Nanobody mutations at the surface of a DUF4440 protein

The target was a DUF4440 domain-containing protein from Rhodobacterales, possibly just one domain of it. Its binding site was a hydrophobic pocket with a polar, largely acidic rim.

Target sequence: MTISAIDALNKWKNAIDNGNLAGLDNMLADDFIFENRAGDKDDRNTVLEWANNADFTCNEFIVYHEDENVICGRHSFEAPDEPKQQVMFFARYEGGKCKFWKVHGS

Starting nanobody sequence: QVQLQESGGGLVQPGGSLRLSCAASGRTSNTYAMGWFRQAPGKGREFVASIKWRDGSTDYTDSVKGRFTISRDNAKNTMYLQMNNLKPEDTATYYCARGRYLPFGDRPFVYDHWGQGTQVTVSS

Predicted complex (target, then binder):
């Protein structure tokens, strides 16, 4: 019942680092929305596309909250030629599928 | 490293047409979008048009809508700007730029590489 934040973050990391989209694809609801730090919204297919072509990585996972509907925490963000950043995330689940994932600056 | 090379600029009369090309080489696999910008003497660099690399969706500044068409050839890593019905106010140095998308970054979309520019002059 409780959504594992670490498991969710590892599904993102597998997609981003290894091009293994299976876990991420299975986690996302059909009407999934991702909201970036500028407030732009990406639909499910857009997210799978950029995750498969990522040149960045995320590490240093810290969980602040997890229950059956919501997870939040933070992780690092690194990309070539960019300073290392810290990112907070919030995600909402319904019926075991992720409906919404938002990131924000720490 | 990405390297960008513009071509196709020149002198043209009002109402004329030009086609600009921007060839990308080097590390291009993480390209999210490419864009055209222009800079007239004494002015800042302004956005003209962009194209998202994988799905081909486009965006244009208002002053060029209906006259300019951006397109791409993914096999050649080349972007084009077809400029029709050119006006004197289109006179500028045109730069191509490559953007990448960093969805977790504080600026999720940035143009991080630029060409050296090609001159477009529209005059009688």
């Amino acid at each position: 019942m409780t959504i594992s934040a670490i498991d969710a973050l590892n599904k993102w990391k597998n997609a981003i680092d290894n091009g293994n989209l299976a876990g991420l694809d299975n986690m996302l609801a059909d009407d999934f929305i991702f909201e970036n730090r500028a407030g732009d919204k990406d639909d499910r297919n857009t997210v799978l596309e950029w995750a498969n072509n990522a040149d960045f990585t995320c590490n240093e996972f810290i969980v602040y909250h997890e229950d059956e509907n919501v997870i939040c925490g933070r992780h690092s963000f690194e990309a070539p030629d960019e300073p290392k950043q810290q990112v907070m995330f919030f995600a909402r689940y319904e019926g075991g599928k992720c409906k919404f994932w938002k990131v924000h600056g720490s | 490293q990405v390297q960008l090379q513009e071509s196709g600029g020149g002198l043209v009369q009002p109402g004329g047409s030009l086609r600009l090309s921007c060839a990308a080489s080097g590390r291009t696999s993480n390209t999210y979008a490419m864009g055209w910008f222009r800079q007239a003497p004494g002015k800042g660099r302004e956005f003209v048009a962009s194209i998202k690399w994988r799905d081909g969706s486009t965006d244009y500044t208002d002053s060029v809508k209906g006259r300019f068409t951006i397109s791409r050839d993914n096999a050649k890593n080349t972007m084009y700007l077809q400029m029709n019905n050119l006006k004197p106010e289109d006179t500028a140095t045109y730069y191509c730029a490559r953007g990448r998308y960093l969805p977790f970054g504080d600026r999720p979309f940035v143009y991080d590489h630029w060409g050296q520019g090609t001159q477009v002059t529209v005059s009688s």

The target's F34, W50, F56, C58, H75, F77, V87 and V103 lined the pocket, with D40, D42, E49, D55 and E82 around it. The nanobody reached in with CDR3, while CDR1 and CDR2 met the rim. Numbering runs sequentially along each chain, not by an antibody scheme. Every structure and effect on binding described here came from computation, not experiment.

1. The first mutant combined R54E in CDR2 with P103W, F104V and P108Y in CDR3. R54 had formed a salt bridge with the target's E49, P103 and F104 had occupied the pocket, and P108 had rested on the target's N36 and A38. The set was predicted to be strongly deleterious. No reliable pose emerged, so blame could not be assigned, though reversing a paired charge and reshaping the pocket residues were both plausible causes.

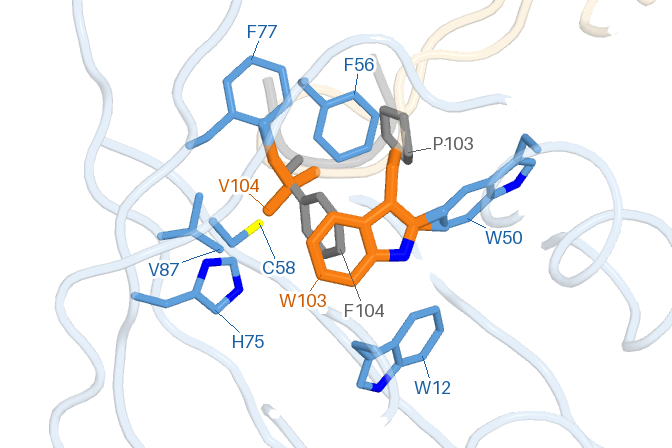
F104V and P103W near the target's W50, F56 and F77, with old side chains in gray, new ones in orange and target residues in blue. The close-ups each come from a single predicted structure, whose polar contacts are dashed; the discussion ignores those that don't recur across predictions.

2. G105L added a side chain to a CDR3 glycine that had only grazed the target's R37, F77 and Q85. It ranked lower than the starting design. The leucine reached the target's F77 and E82, and neighboring residues gained bonds to R37, but the nanobody's F104 lost touch with F34 and W50, and its Y101 no longer lay against D42. In this setting, the added bulk may have unsettled its neighbors.

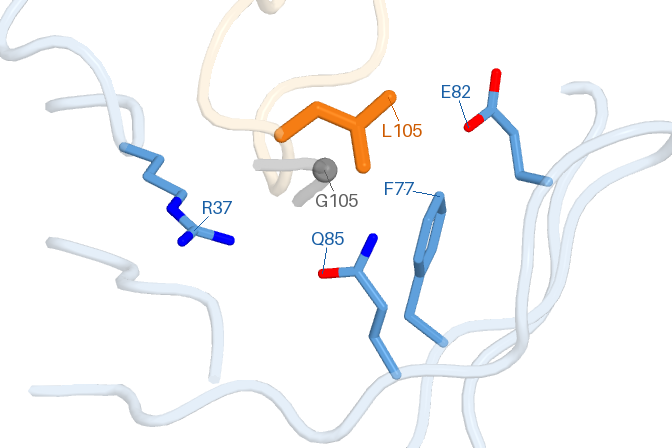
G105L with the target's R37, F77, E82 and Q85.

3. L102Y replaced a CDR3 leucine lying against the target's F77, A79 and E82. This was predicted to be beneficial, and the mutant became the best design so far. Tyrosine kept those contacts, extended to the target's F56 and hydrogen-bonded to its D55. A ring with a polar tip seemed to suit the boundary between pocket and rim, even though the nanobody's R100 gave up its bonds to the target's D55 and P80.

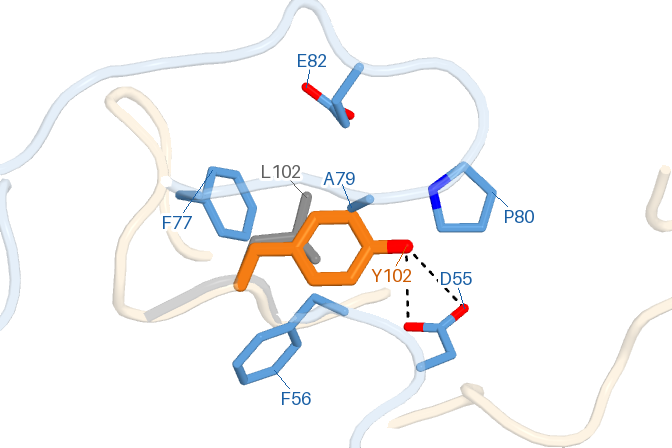
L102Y with the target's D55, F56, F77, A79 and E82.

4. With Y102 in place, the next mutant carried R54K, R100F, Y101F and D106Q. On the target, R54 had contacted E49 and N53, R100 had paired with E82, Y101 had hydrogen-bonded to N36 and D42, and the backbone of D106 had bonded to Q85. The mutant ranked far lower and could not be placed with confidence. Losing the tyrosine hydroxyl or the charge at position 100 may have hurt, but neither was tested alone.

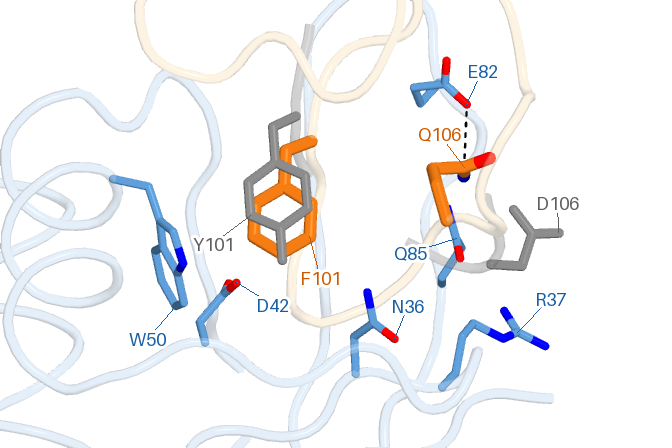
Y101F and D106Q with the target's N36, D42, W50 and Q85.

5. N30P and Y32F in CDR1 came with D55E in CDR2 and P103A in CDR3. N30 had hydrogen-bonded to the target's D55, Y32 had brushed its T46, and the nanobody's own D55 had sat near its E49. P103 had nestled against the target's F34, W50 and F56. Together the mutations were predicted to be highly deleterious, leaving no dependable pose. One possibility was that alanine offered less surface and less loop rigidity than proline.

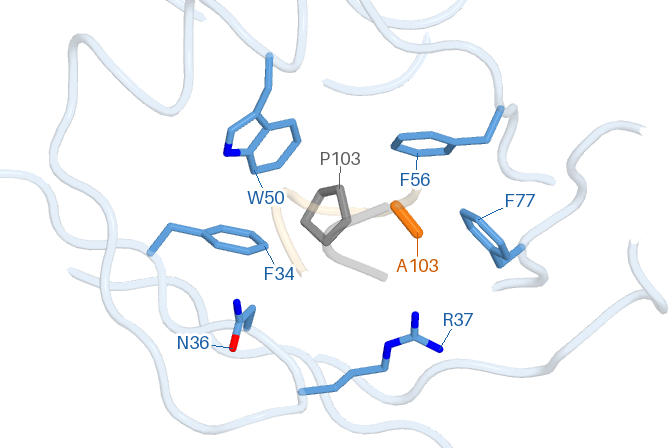
P103A with the target's F34, W50 and F56.

6. R100N, Y101T, Y102L and F104W rewrote much of CDR3. The old residues had supplied, respectively, a salt bridge to the target's E82, hydrogen bonds to its N36 and D42, a hydrogen bond to its D55, and the main filling of the pocket. This mutant ranked much lower, with its placement uncertain. It undid the favorable L102Y, and tryptophan might have crowded the pocket, though the effects could not be separated.

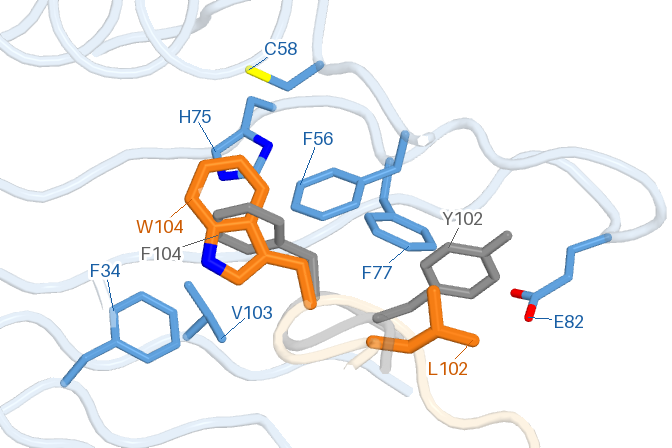
F104W and Y102L with the target's F34, F56, H75, F77 and E82.

7. Y101K changed only the tyrosine that had bonded to the target's N36 and D42 and leaned on its W50. The prediction was strongly deleterious, and no credible pose remained. Lysine might seem a natural partner for the target's D40 and D42, but charge apparently could not replace a rigid ring that covered a tryptophan while positioning a hydroxyl.

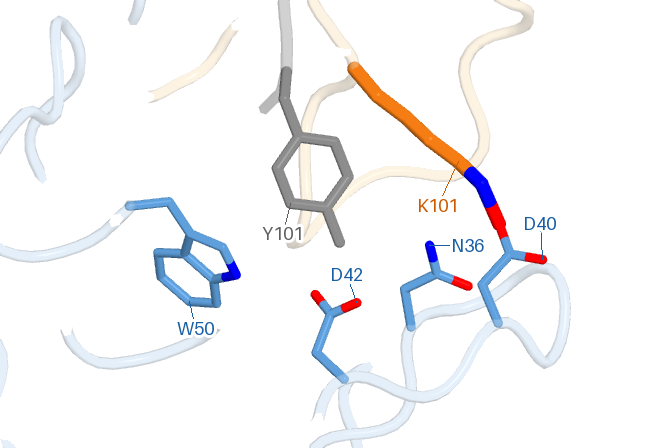
Y101K with the target's N36, D40, D42 and W50.

8. S29D and N30S in CDR1 were combined with F104Y and G105L in CDR3. S29 had made no lasting contact, N30 had bonded to the target's D55, F104 had filled the pocket, and G105 had only skimmed the surface. The mutant ranked higher, and all four mutations were carried forward in the best design so far. D29 lay against the target's E49 and N53, despite sharing a charge with E49, and S30 hydrogen-bonded to E49. Y104 stayed in the pocket, while L105 covered the target's F77, E82 and Q85. The nanobody's T31 also reached E49 and W50, and its K52 paired with D40. A wider hold on the rim may explain the gain, but no single mutation could be credited. G105L had ranked lower alone, so its effect may depend on its surroundings.

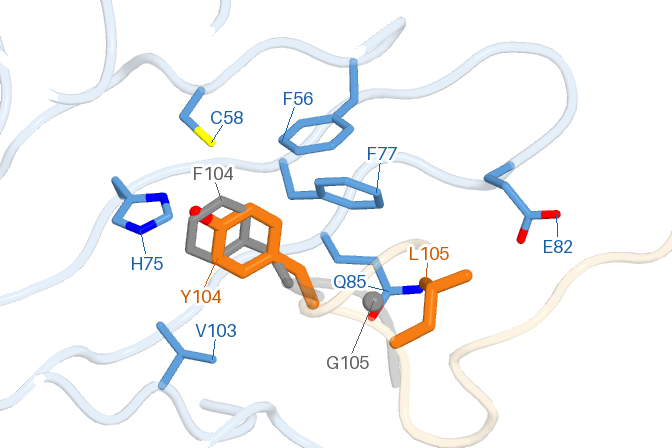
F104Y and G105L with the target's F56, H75, F77, E82 and Q85.

9. D29S, S30N, Y104F and L105A restored three earlier residues and put alanine at position 105. D29 and S30 had contacted the target's E49, Y104 its pocket, and L105 its F77, E82 and Q85. The combination was predicted to be deleterious. N30 returned to the target's D55 and F104 regained F34 and W50, but alanine reached only F77, and the nanobody's T31 and K52 lost their contacts. New salt bridges from its R27 and R100 apparently did not compensate.

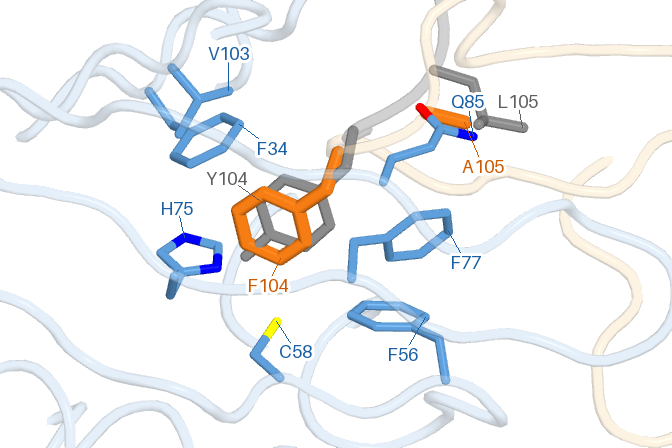
Y104F and L105A with the target's F34, F56, F77 and Q85.

10. Y104I swapped out the ring that had sat among the target's F56, C58, H75, F77, V87 and V103, its backbone bonded to R37. It ranked far below the best design so far. Isoleucine touched only F77, V87 and V103, the pose shifted, and CDR1 lost contacts with the target's E49 and N53. A shorter, branched side chain probably filled too little of the pocket to hold the nanobody in position.

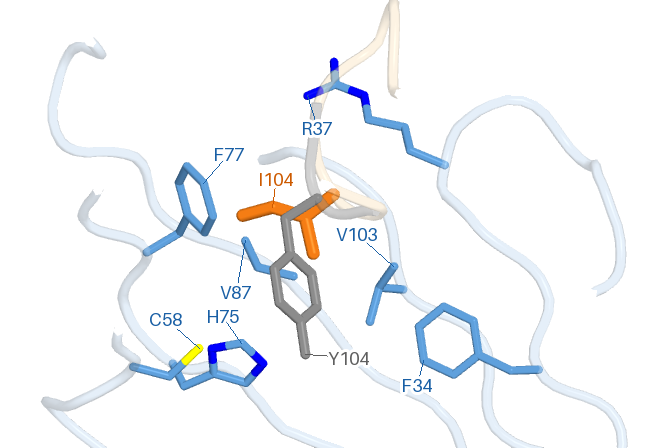
Y104I with the target's C58, H75, F77, V87 and V103.

11. D106E lengthened a CDR3 aspartate that had formed a salt bridge with the target's R37. The mutation was predicted to be neutral and was not kept. Glutamate made only glancing contact with the target's R37 and A38, suggesting that the bridge had contributed little.

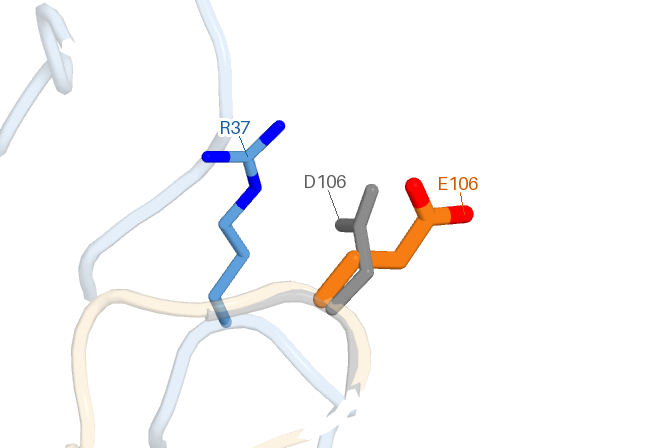
D106E beside the target's R37.

12. D29N, R54Y, Y101R and Y102V touched all three CDRs. On the target, D29 had met E49 and N53, R54 had bonded to T46 and E49, Y101 to N36 and D42, and Y102 to D55. The mutant ranked much lower and yielded no trustworthy pose. Removing both tyrosines was a likely contributor, given their earlier single mutants, though the other mutations may also have mattered.

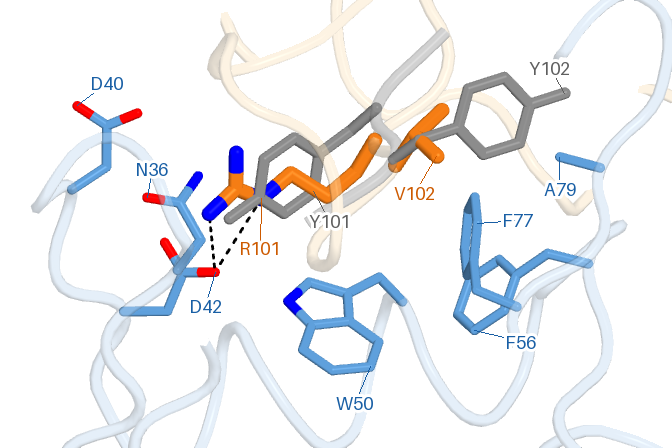
Y101R and Y102V with the target's N36, D42, W50, F56 and F77.

13. R54E, Y101S, Y104F and D106E were made together. R54 had paired with the target's E49, Y101 had bonded to its N36 and D42, Y104 had filled its pocket, and D106 had paired with its R37. The predicted effect was severely deleterious, with no well-defined pose. D106E had been neutral alone and phenylalanine had fitted the pocket before, so suspicion fell on the charge reversal at 54 and the missing ring at 101.

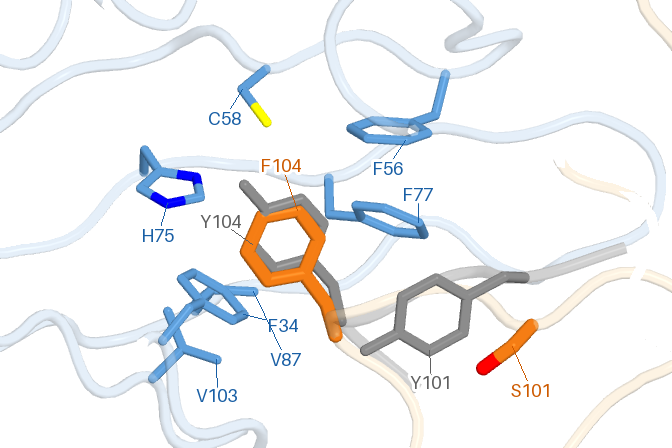
Y104F and Y101S, shown with the target's F56, H75, F77 and V87.

14. P108D put an acid in place of a CDR3 proline resting on the target's A38. It ranked lower. The aspartate hydrogen-bonded to the target's N36 but sat close to its D40, and the nanobody's Y101 no longer lay against D42. Charge repulsion, or a looser loop, may have outweighed both that bond and a new salt bridge from the nanobody's R107 to the target's E82.

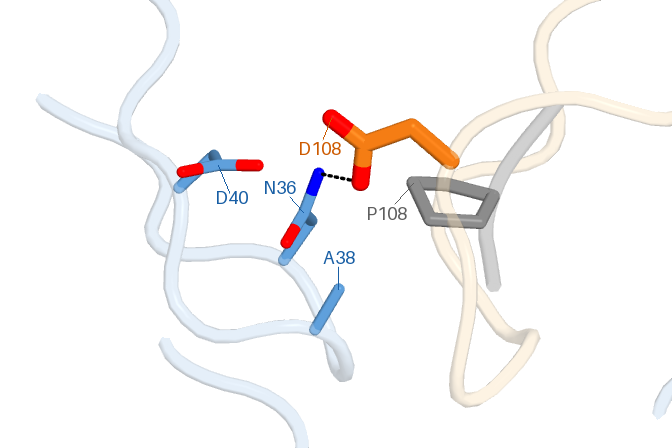
P108D with the target's N36, A38 and D40.

15. R54Q removed the charge from the CDR2 arginine that had hydrogen-bonded to the target's T46 and formed a salt bridge with its E49. This was predicted to be strongly deleterious. Glutamine still touched E49 but made neither bond, and the nanobody's D29 and S30 lost contacts as well. The arginine may have steadied CDR1 by offsetting the negative charge where D29 approached E49.

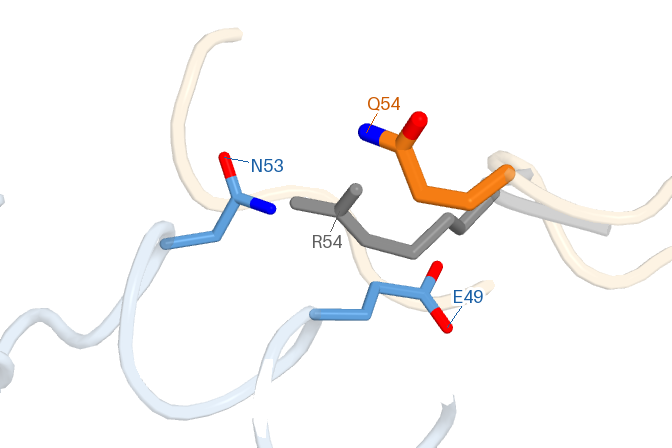
R54Q with the target's E49 and N53, the old binder laid onto the new pose.

16. D106W put a large aromatic side chain in place of the aspartate paired with the target's R37. The mutant ranked about level with the best design so far and was not adopted. Tryptophan only brushed the target's R37 and A38. Like the glutamate mutant, it suggested a tolerant position at the edge of the interface.

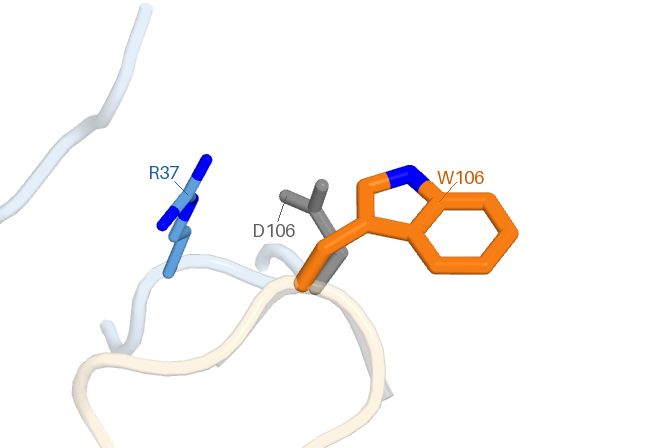
D106W beside the target's R37.

17. S30P replaced the CDR1 serine whose backbone and side chain had both hydrogen-bonded to the target's E49. The prediction was deleterious. Proline remained against E49 without those bonds, and the nanobody's R54 made less contact with the target's T46. The likely reason was that proline has neither a backbone NH nor a hydroxyl to offer a carboxylate.

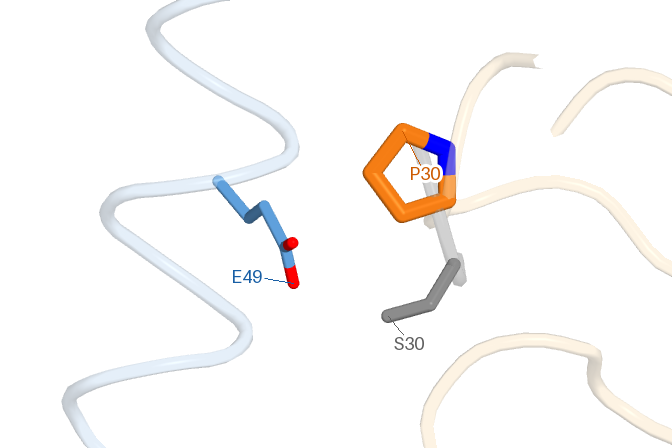
S30P beside the target's E49.

18. R54W, Y101I, P103Y and L105G were combined. On the target, R54 had bonded to T46 and E49, and Y101 to N36 and D42. P103 had lain against F34, W50 and F56, and L105 against F77, E82 and Q85. The mutant ranked far lower, and its position on the target was unresolved. Positions 54 and 101 had each been sensitive alone, so the result said little about the other two mutations.

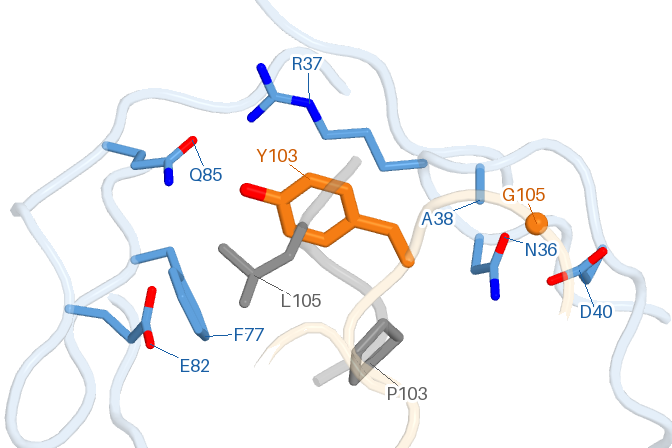
P103Y and L105G with the target's R37, F77, E82 and Q85, the mutant laid onto the earlier design's pose.

The best design overall was mutant 8, carrying S29D, N30S, L102Y, F104Y and G105L. It ranked far higher than the starting nanobody, and its predicted interface was moderately confident.

Final nanobody sequence: QVQLQESGGGLVQPGGSLRLSCAASGRTDSTYAMGWFRQAPGKGREFVASIKWRDGSTDYTDSVKGRFTISRDNAKNTMYLQMNNLKPEDTATYYCARGRYYPYLDRPFVYDHWGQGTQVTVSS

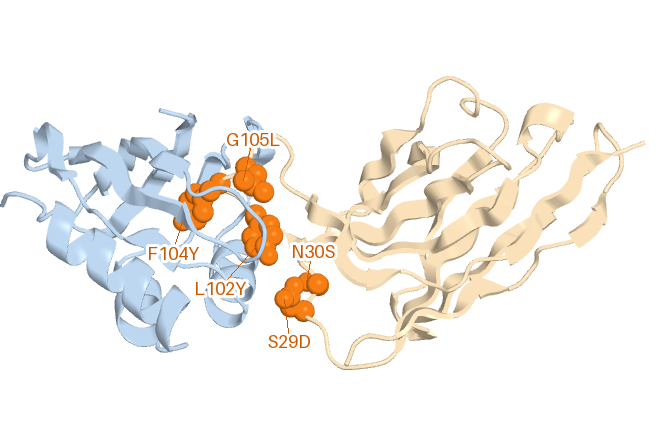
The whole final complex, with the target in pale blue, the nanobody in pale orange and side chains that differ from the start as orange spheres.

Against this target, the predictions favored an aromatic CDR3 in and around the pocket. Nanobody position 104 suited tyrosine or phenylalanine, with isoleucine a poor substitute. Position 101 favored a tyrosine spanning the target's N36, D42 and W50, and position 102 a tyrosine reaching from its F77 to its D55. Proline at 103 was present in every improved design, although it was never changed alone. Leucine at 105 ranked higher only alongside other mutations.

On the rim, the predictions favored arginine at nanobody position 54 and a hydrogen-bond donor such as serine at 30, both facing the target's E49. Position 106 tolerated very different side chains. The changes to avoid were losing the ring at 101 or 104, removing the positive charge at 54, placing proline at 30, and putting an acid at 108 beside the target's D40.